User: The target is the Co2+/Mg2+ efflux protein ApaG from a Myxococcales bacterium.

Target sequence: MSRRQHGILVTARAQYIPEQSDPAQHRWFFAYRVRILNQGHFPAKVLRRHWVISNGRGEVEEIEGEGVIGATPWLPPTAAFEYTSFCPLPTPNGMMRGGLSLVRDDGQEFQVEIPAFELVSSEELLQ

Starting binder: MFSEKELEIADAIGAKFFELLERYLKKGKNFNYLIRVYDKDGNLLAALQQPPGPGSPLTEEEEKEIRKELEKIAEEFKEFYKKRGIDVKVEIE

Co-folded model of the target and the binder:
């Protein structure tokens, strides 16, 4: 899924990792990959992330933190920052959505949405 | 300024990093790899990171295999930027 806002294109998707999961203990482990591309004409720095994570029982967790994976990347025009992180769930499926806070060199802050994407442990069973 | 076609080529090079490491994630392996691409002035042009998870450590043979493939990906980034007149430094961690 991708979304372009303020010249910033964000894509995200998840992958189930069965070898790091333990369904008998109600733990389904997912990796998710996020790509942040600056297609605009001005630099931007990623300051904070916000995630809304829902599981298969409709329970919701919100996470907010500085940076992404311990970094606050400064992205000049055309630069990309791509990373993975992990999301364990107590159910075999769920969903993530969120946003990034960024700042221009002149100090103006803005937000970019990260489109919702599903976390599905049985994706390979669907054709 | 990259064209849409050039952006697709750059994305495909980056995808090779994650596709490579996905094979080891699916084997239940744990590792931490990072590629950063910089221009001559030190500006970041691309960064790709697969941070550690809960799996088992890589074997020495697996580390050697992955490193060889990461070096090839790094060379692809160097060639991509060189064709655009940009000399880059590529770091693999």

All structures and outcomes here are computed predictions, with no experimental measurement behind them.

Is the F2Y+L44V+G55L variant going to bind the target worse?

Reply: Yes, it is predicted to bind worse. These binder loop residues start with only glancing contacts: F2 near target T78, L44 near target L75, P76 and A79, and G55 near target Q20. The candidate has no reliable pose, so the cause is unclear, and the starting design stays.

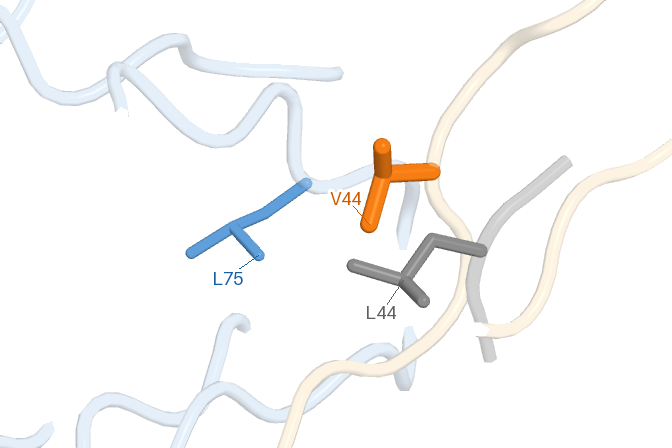
L44V beside target L75, with the old side chain in gray, the new one in orange and target residues in blue. In every panel, a dashed line is a polar contact in that particular model; the discussion ignores those that don't recur across predictions.

User: Should F18Y be avoided?

Reply: Yes, predicted binding drops. F18, on the binder's first helix, rests against target R33, E82, Y83 and T84. With tyrosine there, no convincing complex emerges. Since the only addition is a hydroxyl, I infer that this patch prefers a nonpolar ring.

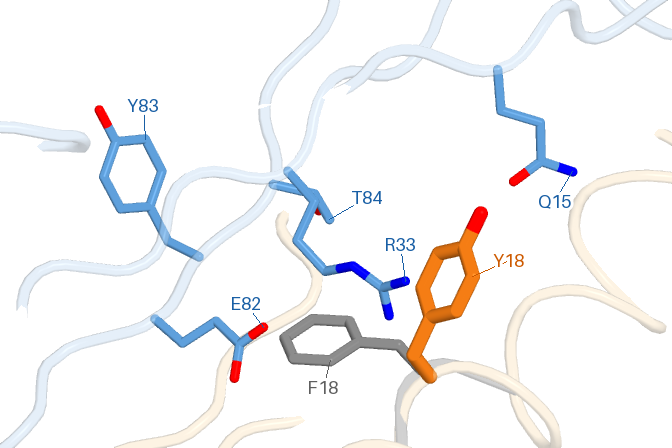
F18Y overlaid on the earlier pose, with target Q15, R33, E82, Y83 and T84.

User: Tighter or looser binding after K26H+Q50D?

Reply: Much tighter in the prediction, making this the best design so far. K26, on the first helix, only grazes target Q15 and E19, whereas histidine hydrogen-bonds to both and packs against target I17 and E19. Its compact ring offers both polar atoms and a flat surface, which may suit this mixed patch. On the binder's second strand, Q50D gives up a hydrogen bond and packing with target T84, though binder L21 now reaches that residue. The contacts point toward H26, but neither mutation is tested alone.

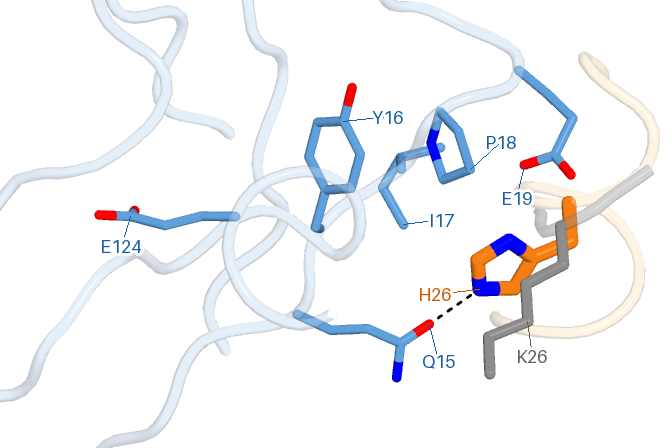
K26H with target Q15, Y16, I17, P18 and E19.

User: Following G53A, how does the binder compare with the best design so far?

Reply: It is predicted to bind far worse. Binder loop residue G53 brushes target F86, and alanine adds only a faint touch on target Q20. Elsewhere, despite some new contacts, binder H26 loses its packing on target I17, and binder P51 on target I69. Glycine may allow a loop shape that alanine disfavors.

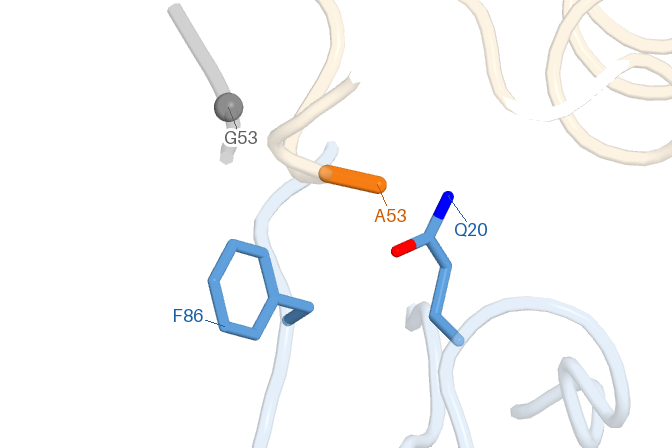
G53A near target Q20 and F86.

User: Rate L25G+K29D+L45I as positive, negative or null for affinity.

Reply: Most likely strongly negative, and no dependable pose is predicted. On the binder's first helix, L25 packs against target I17 and F86, and its backbone hydrogen-bonds to target Q20. Glycine removes that hydrophobic side chain and tends to weaken helices. Binder loop residue K29 only skims target Q20, while strand residue L45 pairs its backbone with target A80. L25G is a plausible cause, though not an isolated one.

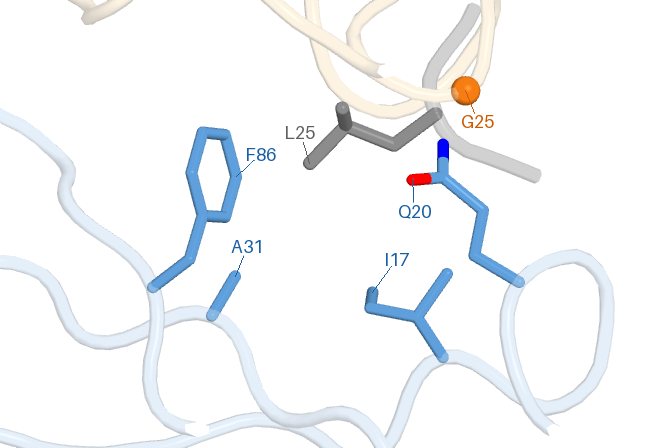
L25G superposed on the earlier pose, with target I17, Q20, A31 and F86.

User: Is binding to the target enhanced by L25G+R36M?

Reply: No, predicted binding is greatly diminished, again without a credible pose. R36, on the binder's first strand, has just a marginal contact with target A71. Both this candidate and the previous one lack L25, strengthening the inference that its packing on target I17 and F86 matters.

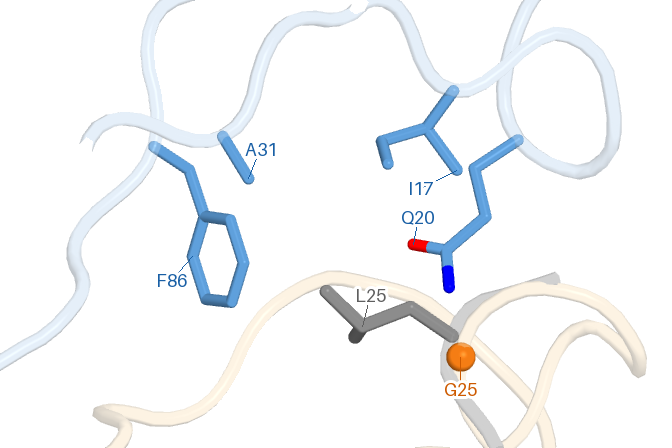
L25G placed on the earlier pose, beside target I17, Q20, A31 and F86.

User: Is L45I+D50L going to bind worse?

Reply: Yes, far worse, by the prediction. The binder's second strand pairs with the target strand carrying A80, E82 and T84. Here the backbone hydrogen bonds to target A80 disappear from both binder positions 45 and 47. L50 packs on target F86, which D50 does not, but that apparently cannot compensate. Isoleucine branches close to the backbone and may disturb the pairing, although either mutation could contribute.

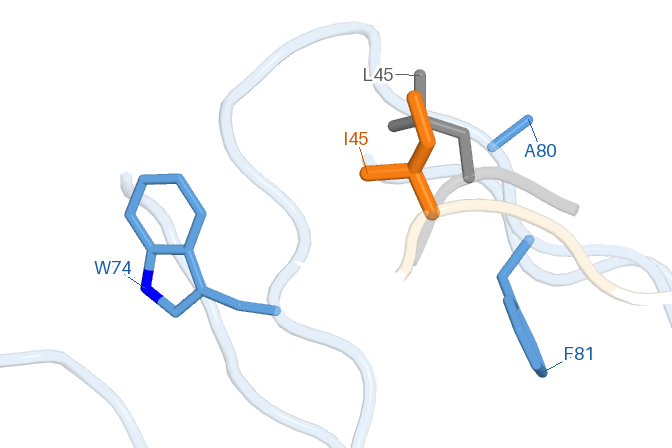
L45I with target W74, A80 and F81, the old binder overlaid on the new pose.

User: Should H26K+L34K+D50E be avoided?

Reply: Yes, predicted binding drops sharply. Returning to lysine at binder position 26 removes the hydrogen bonds to target Q15 and E19 and the packing on target I17, which binder L25 also loses. E50 gains packing on target T84. Position 34, on the binder's first strand, has no persistent target contact either way, so any effect there may act through the fold. The result fits a useful role for H26 without proving it.

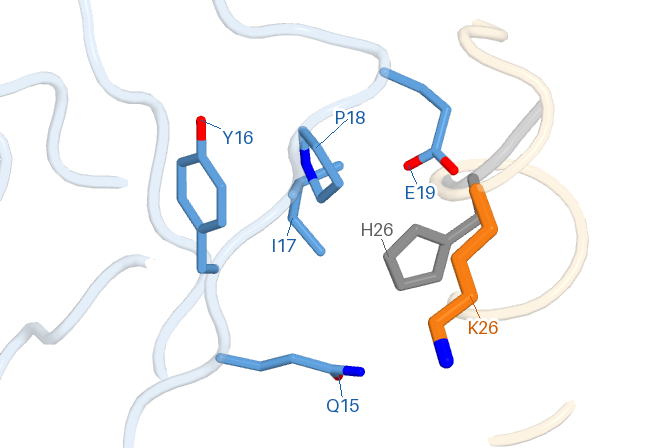
H26K beside target Q15, Y16, I17, P18 and E19.

User: Tighter or looser after A15Q+K29L?

Reply: Much looser in the prediction, with no trustworthy pose. Binder A15, on the first helix, lies lightly against target R33, and loop residue K29 against target Q20. Glutamine might crowd the interface, but such slight contacts do not explain the loss.

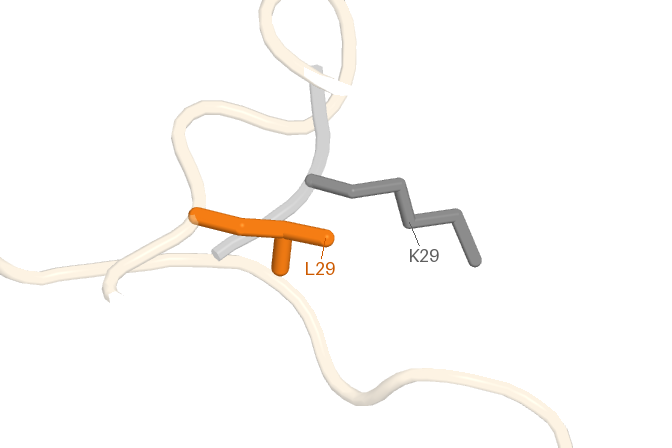
K29L overlaid on the earlier pose, with no target residue close enough to draw.

User: Following A46V, how does binding compare with the best design so far?

Reply: It is predicted to be better, so A46V is carried forward. At this position in the binder's second strand, alanine and valine both just graze target A80, so the contacts do not account for the gain. Valine generally favors strands and might steady the segment that pairs with the target.

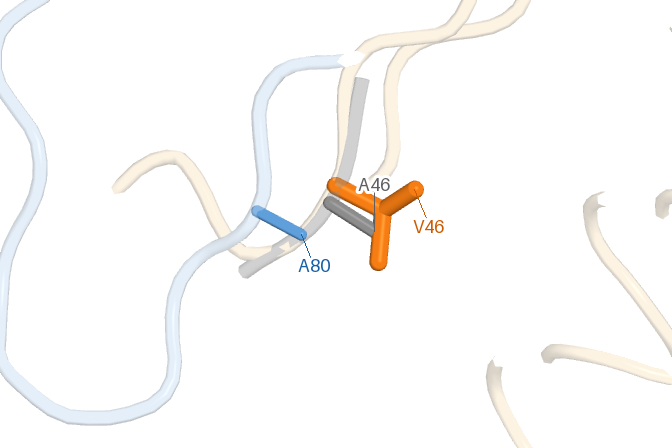
A46V next to target A80.

User: Is D11E+N43L positive, negative or null for affinity?

Reply: Strongly negative, the prediction suggests. D11, on the binder's first helix, packs against target R35 and forms a salt bridge with it. The longer glutamate keeps the packing but bridges to target R33 instead. Binder loop residue 43 stays peripheral, near target P76. The pose shifts, and backbone pairing with target A80 passes from binder residues 45 and 47 to 44 and 46. Keeping the charge is not enough here, though which mutation displaces the strand is unresolved.

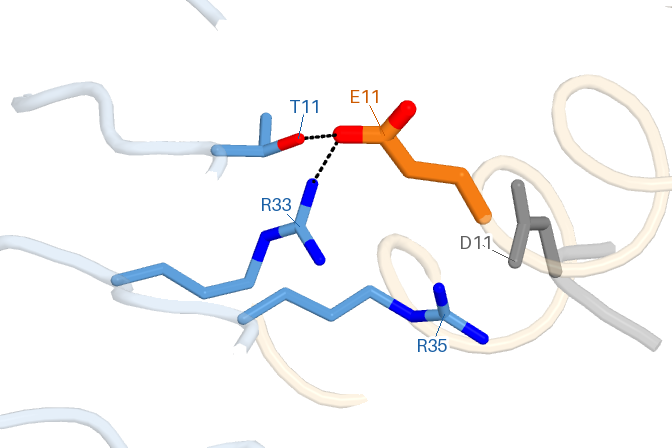
D11E with target T11, R33 and R35.

User: Does L25E+P54A enhance binding?

Reply: No, it is expected to diminish it greatly, and no reliable pose appears. Binder L25 sits against target I17 and F86, hydrophobic neighbors poorly suited to a charged glutamate. Binder P54 packs on target F29, and alanine would offer less surface and a more flexible loop. Either change could be responsible.

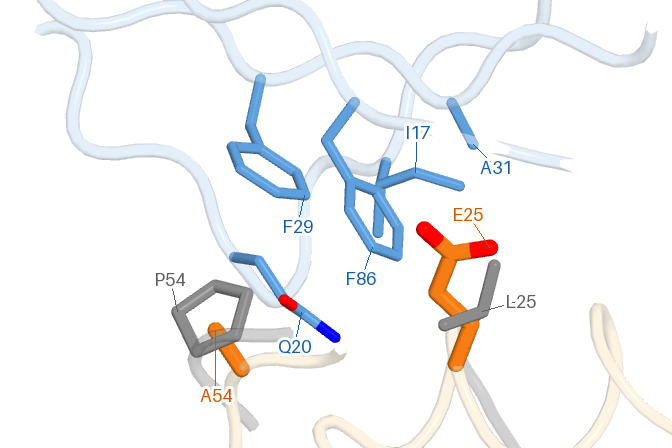
L25E+P54A superposed on the earlier pose, with target I17, Q20, F29, A31 and F86.

User: Is H26K+A47V+Q49M going to bind worse?

Reply: Yes, it is predicted to be much worse. On the binder's second strand, V47 and M49 preserve the backbone pairing with target A80, E82 and T84 and the packing on target I69 and F81. The clearest loss is at binder position 26, where lysine packs on target E19 but lacks histidine's hydrogen bonds and its contact with target I17. That again implicates H26K, without clearing the other mutations.

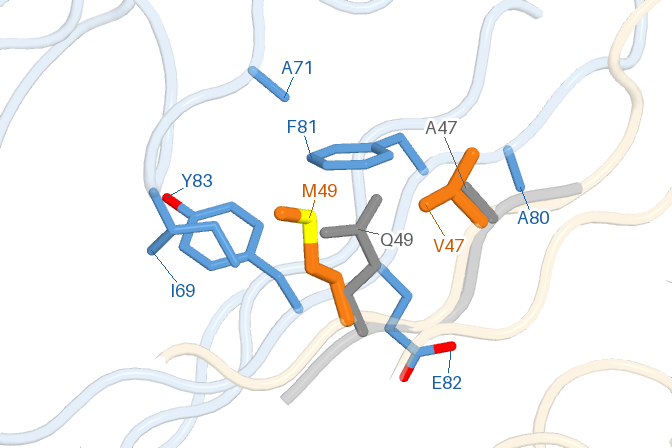
Q49M+A47V with target I69, A71, A80, F81, E82 and Y83.

User: Should M1K+L25Q+L44F be avoided?

Reply: Yes, computed binding falls steeply. Binder F44 packs against target P73, W74, L75 and F81, where leucine makes only light contact with that region. However, binder Q25 loses leucine's firm packing on target I17 and F86, and position 1 remains marginal near target T78. I infer that a polar residue at 25 may cost more than the added loop packing returns.

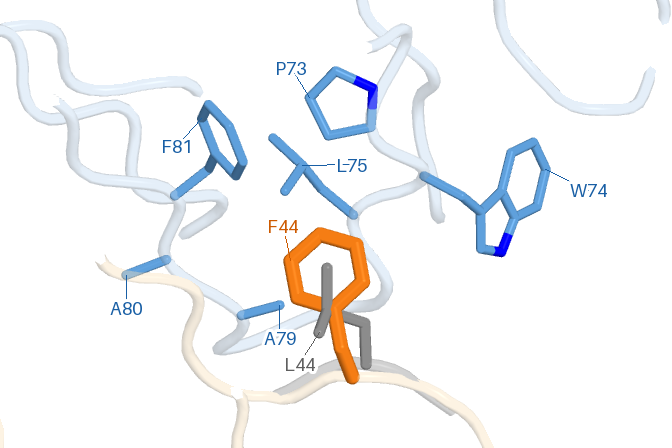
L44F among target P73, W74, L75, A79, A80 and F81.

User: Tighter or looser with F18Y+A47S?

Reply: Far looser, according to the prediction. Binder Y18 keeps the packing on target R33, E82 and Y83 and adds hydrogen bonds to the backbone of target E82 and Y83. Binder S47 retains alanine's strand pairing and its contact with target F81. The contacts leave the drop unexplained. Burying hydroxyls may cost more than the new bonds repay, consistent with the earlier result for F18Y alone.

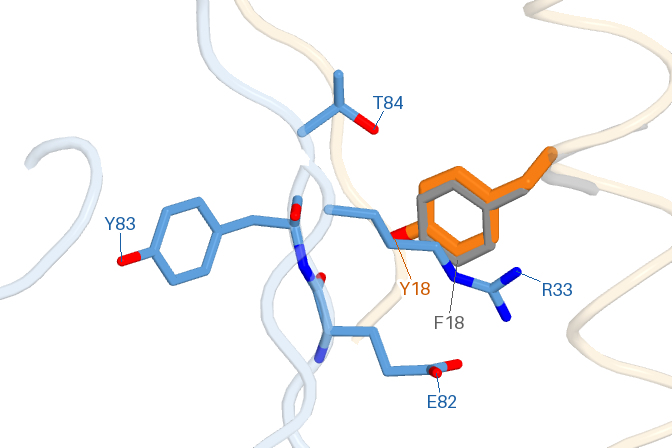
F18Y against target R33, E82, Y83 and T84.

User: How does Q49M alone compare with the best design so far?

Reply: It is predicted to bind worse. Like glutamine, methionine at this binder strand position packs on target I69 and F81 and pairs through its backbone with target E82 and T84. With the contacts unchanged, the reason is unclear, but extra hydrophobicity alone does not help.

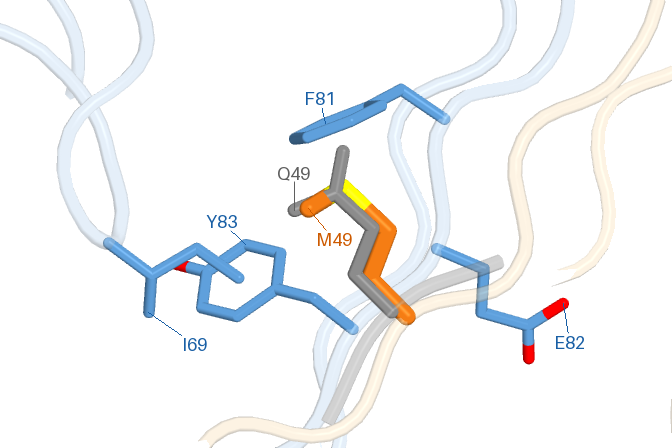
Q49M with target I69, F81, E82 and Y83.

User: Rate E22D+Q49M+D50W as positive, negative or null for affinity.

Reply: Positive, most likely: predicted binding improves, and all three mutations are kept. Binder W50 lays its broad ring against target T84 and F86, which aspartate only skims, while binder L21 and L25 lose their packing on those respective residues. Binder M49 keeps its backbone pairing and its contact with target I69, but trades target F81 for Y83. On the first helix, D22 preserves the hydrogen bond to target Q15 without glutamate's packing. Since Q49M alone is unfavorable, the gain probably comes from the other mutations or the combination.

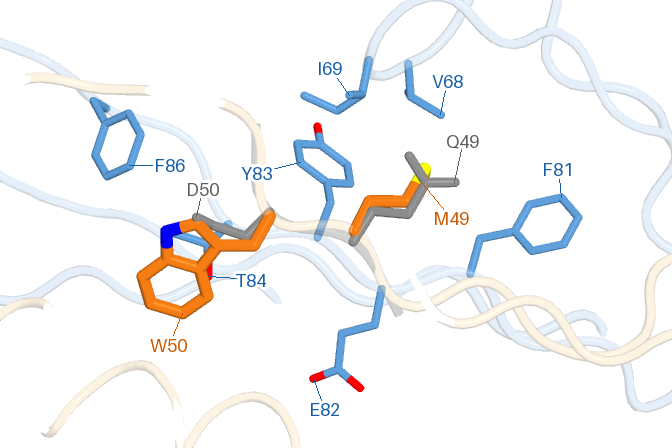
Q49M+D50W with target V68, I69, F81, E82, Y83, T84 and F86.

User: Which design is best overall?

Reply: That last candidate, carrying E22D+K26H+A46V+Q49M+Q50W relative to the start. It is predicted to bind far better than the starting design, and its interface is modelled with confidence.

Final binder: MFSEKELEIADAIGAKFFELLDRYLHKGKNFNYLIRVYDKDGNLLVALMWPPGPGSPLTEEEEKEIRKELEKIAEEFKEFYKKRGIDVKVEIE

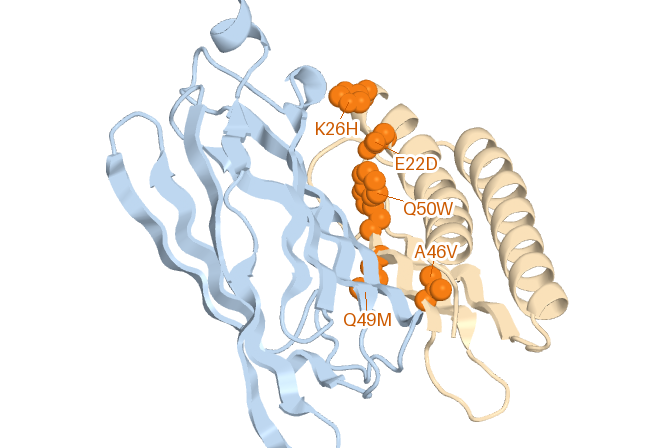
The whole final complex, with the target in pale blue, the binder in pale orange and side chains that differ from the start as orange spheres.

User: What does this target want from a binder?

Reply: The predictions favor a strand whose backbone at binder positions 45, 47 and 49 pairs with target A80, E82 and T84. Along it they favor L45, valine at 46 and a small A47. A large aromatic at 50 covers target T84 and F86, with M49 favored only alongside D22 and W50.

On the binder's helix, they favor aspartate at 11 for target R35, phenylalanine at 18 against target R33, E82 and Y83, and a hydrogen-bond acceptor at 22 for target Q15. Hydrophobic L25 covers target I17, and H26 both packs and hydrogen-bonds around target Q15, I17 and E19. In the loop after the strand, they favor keeping G53, along with P54 against target F29.

The predictions argue against tyrosine at binder position 18, alanine at 53 and Q49M alone. With less certainty, since these come in combinations, they also disfavor glycine or polar residues at 25, lysine at 26 and changes that loosen or shift the strand pairing.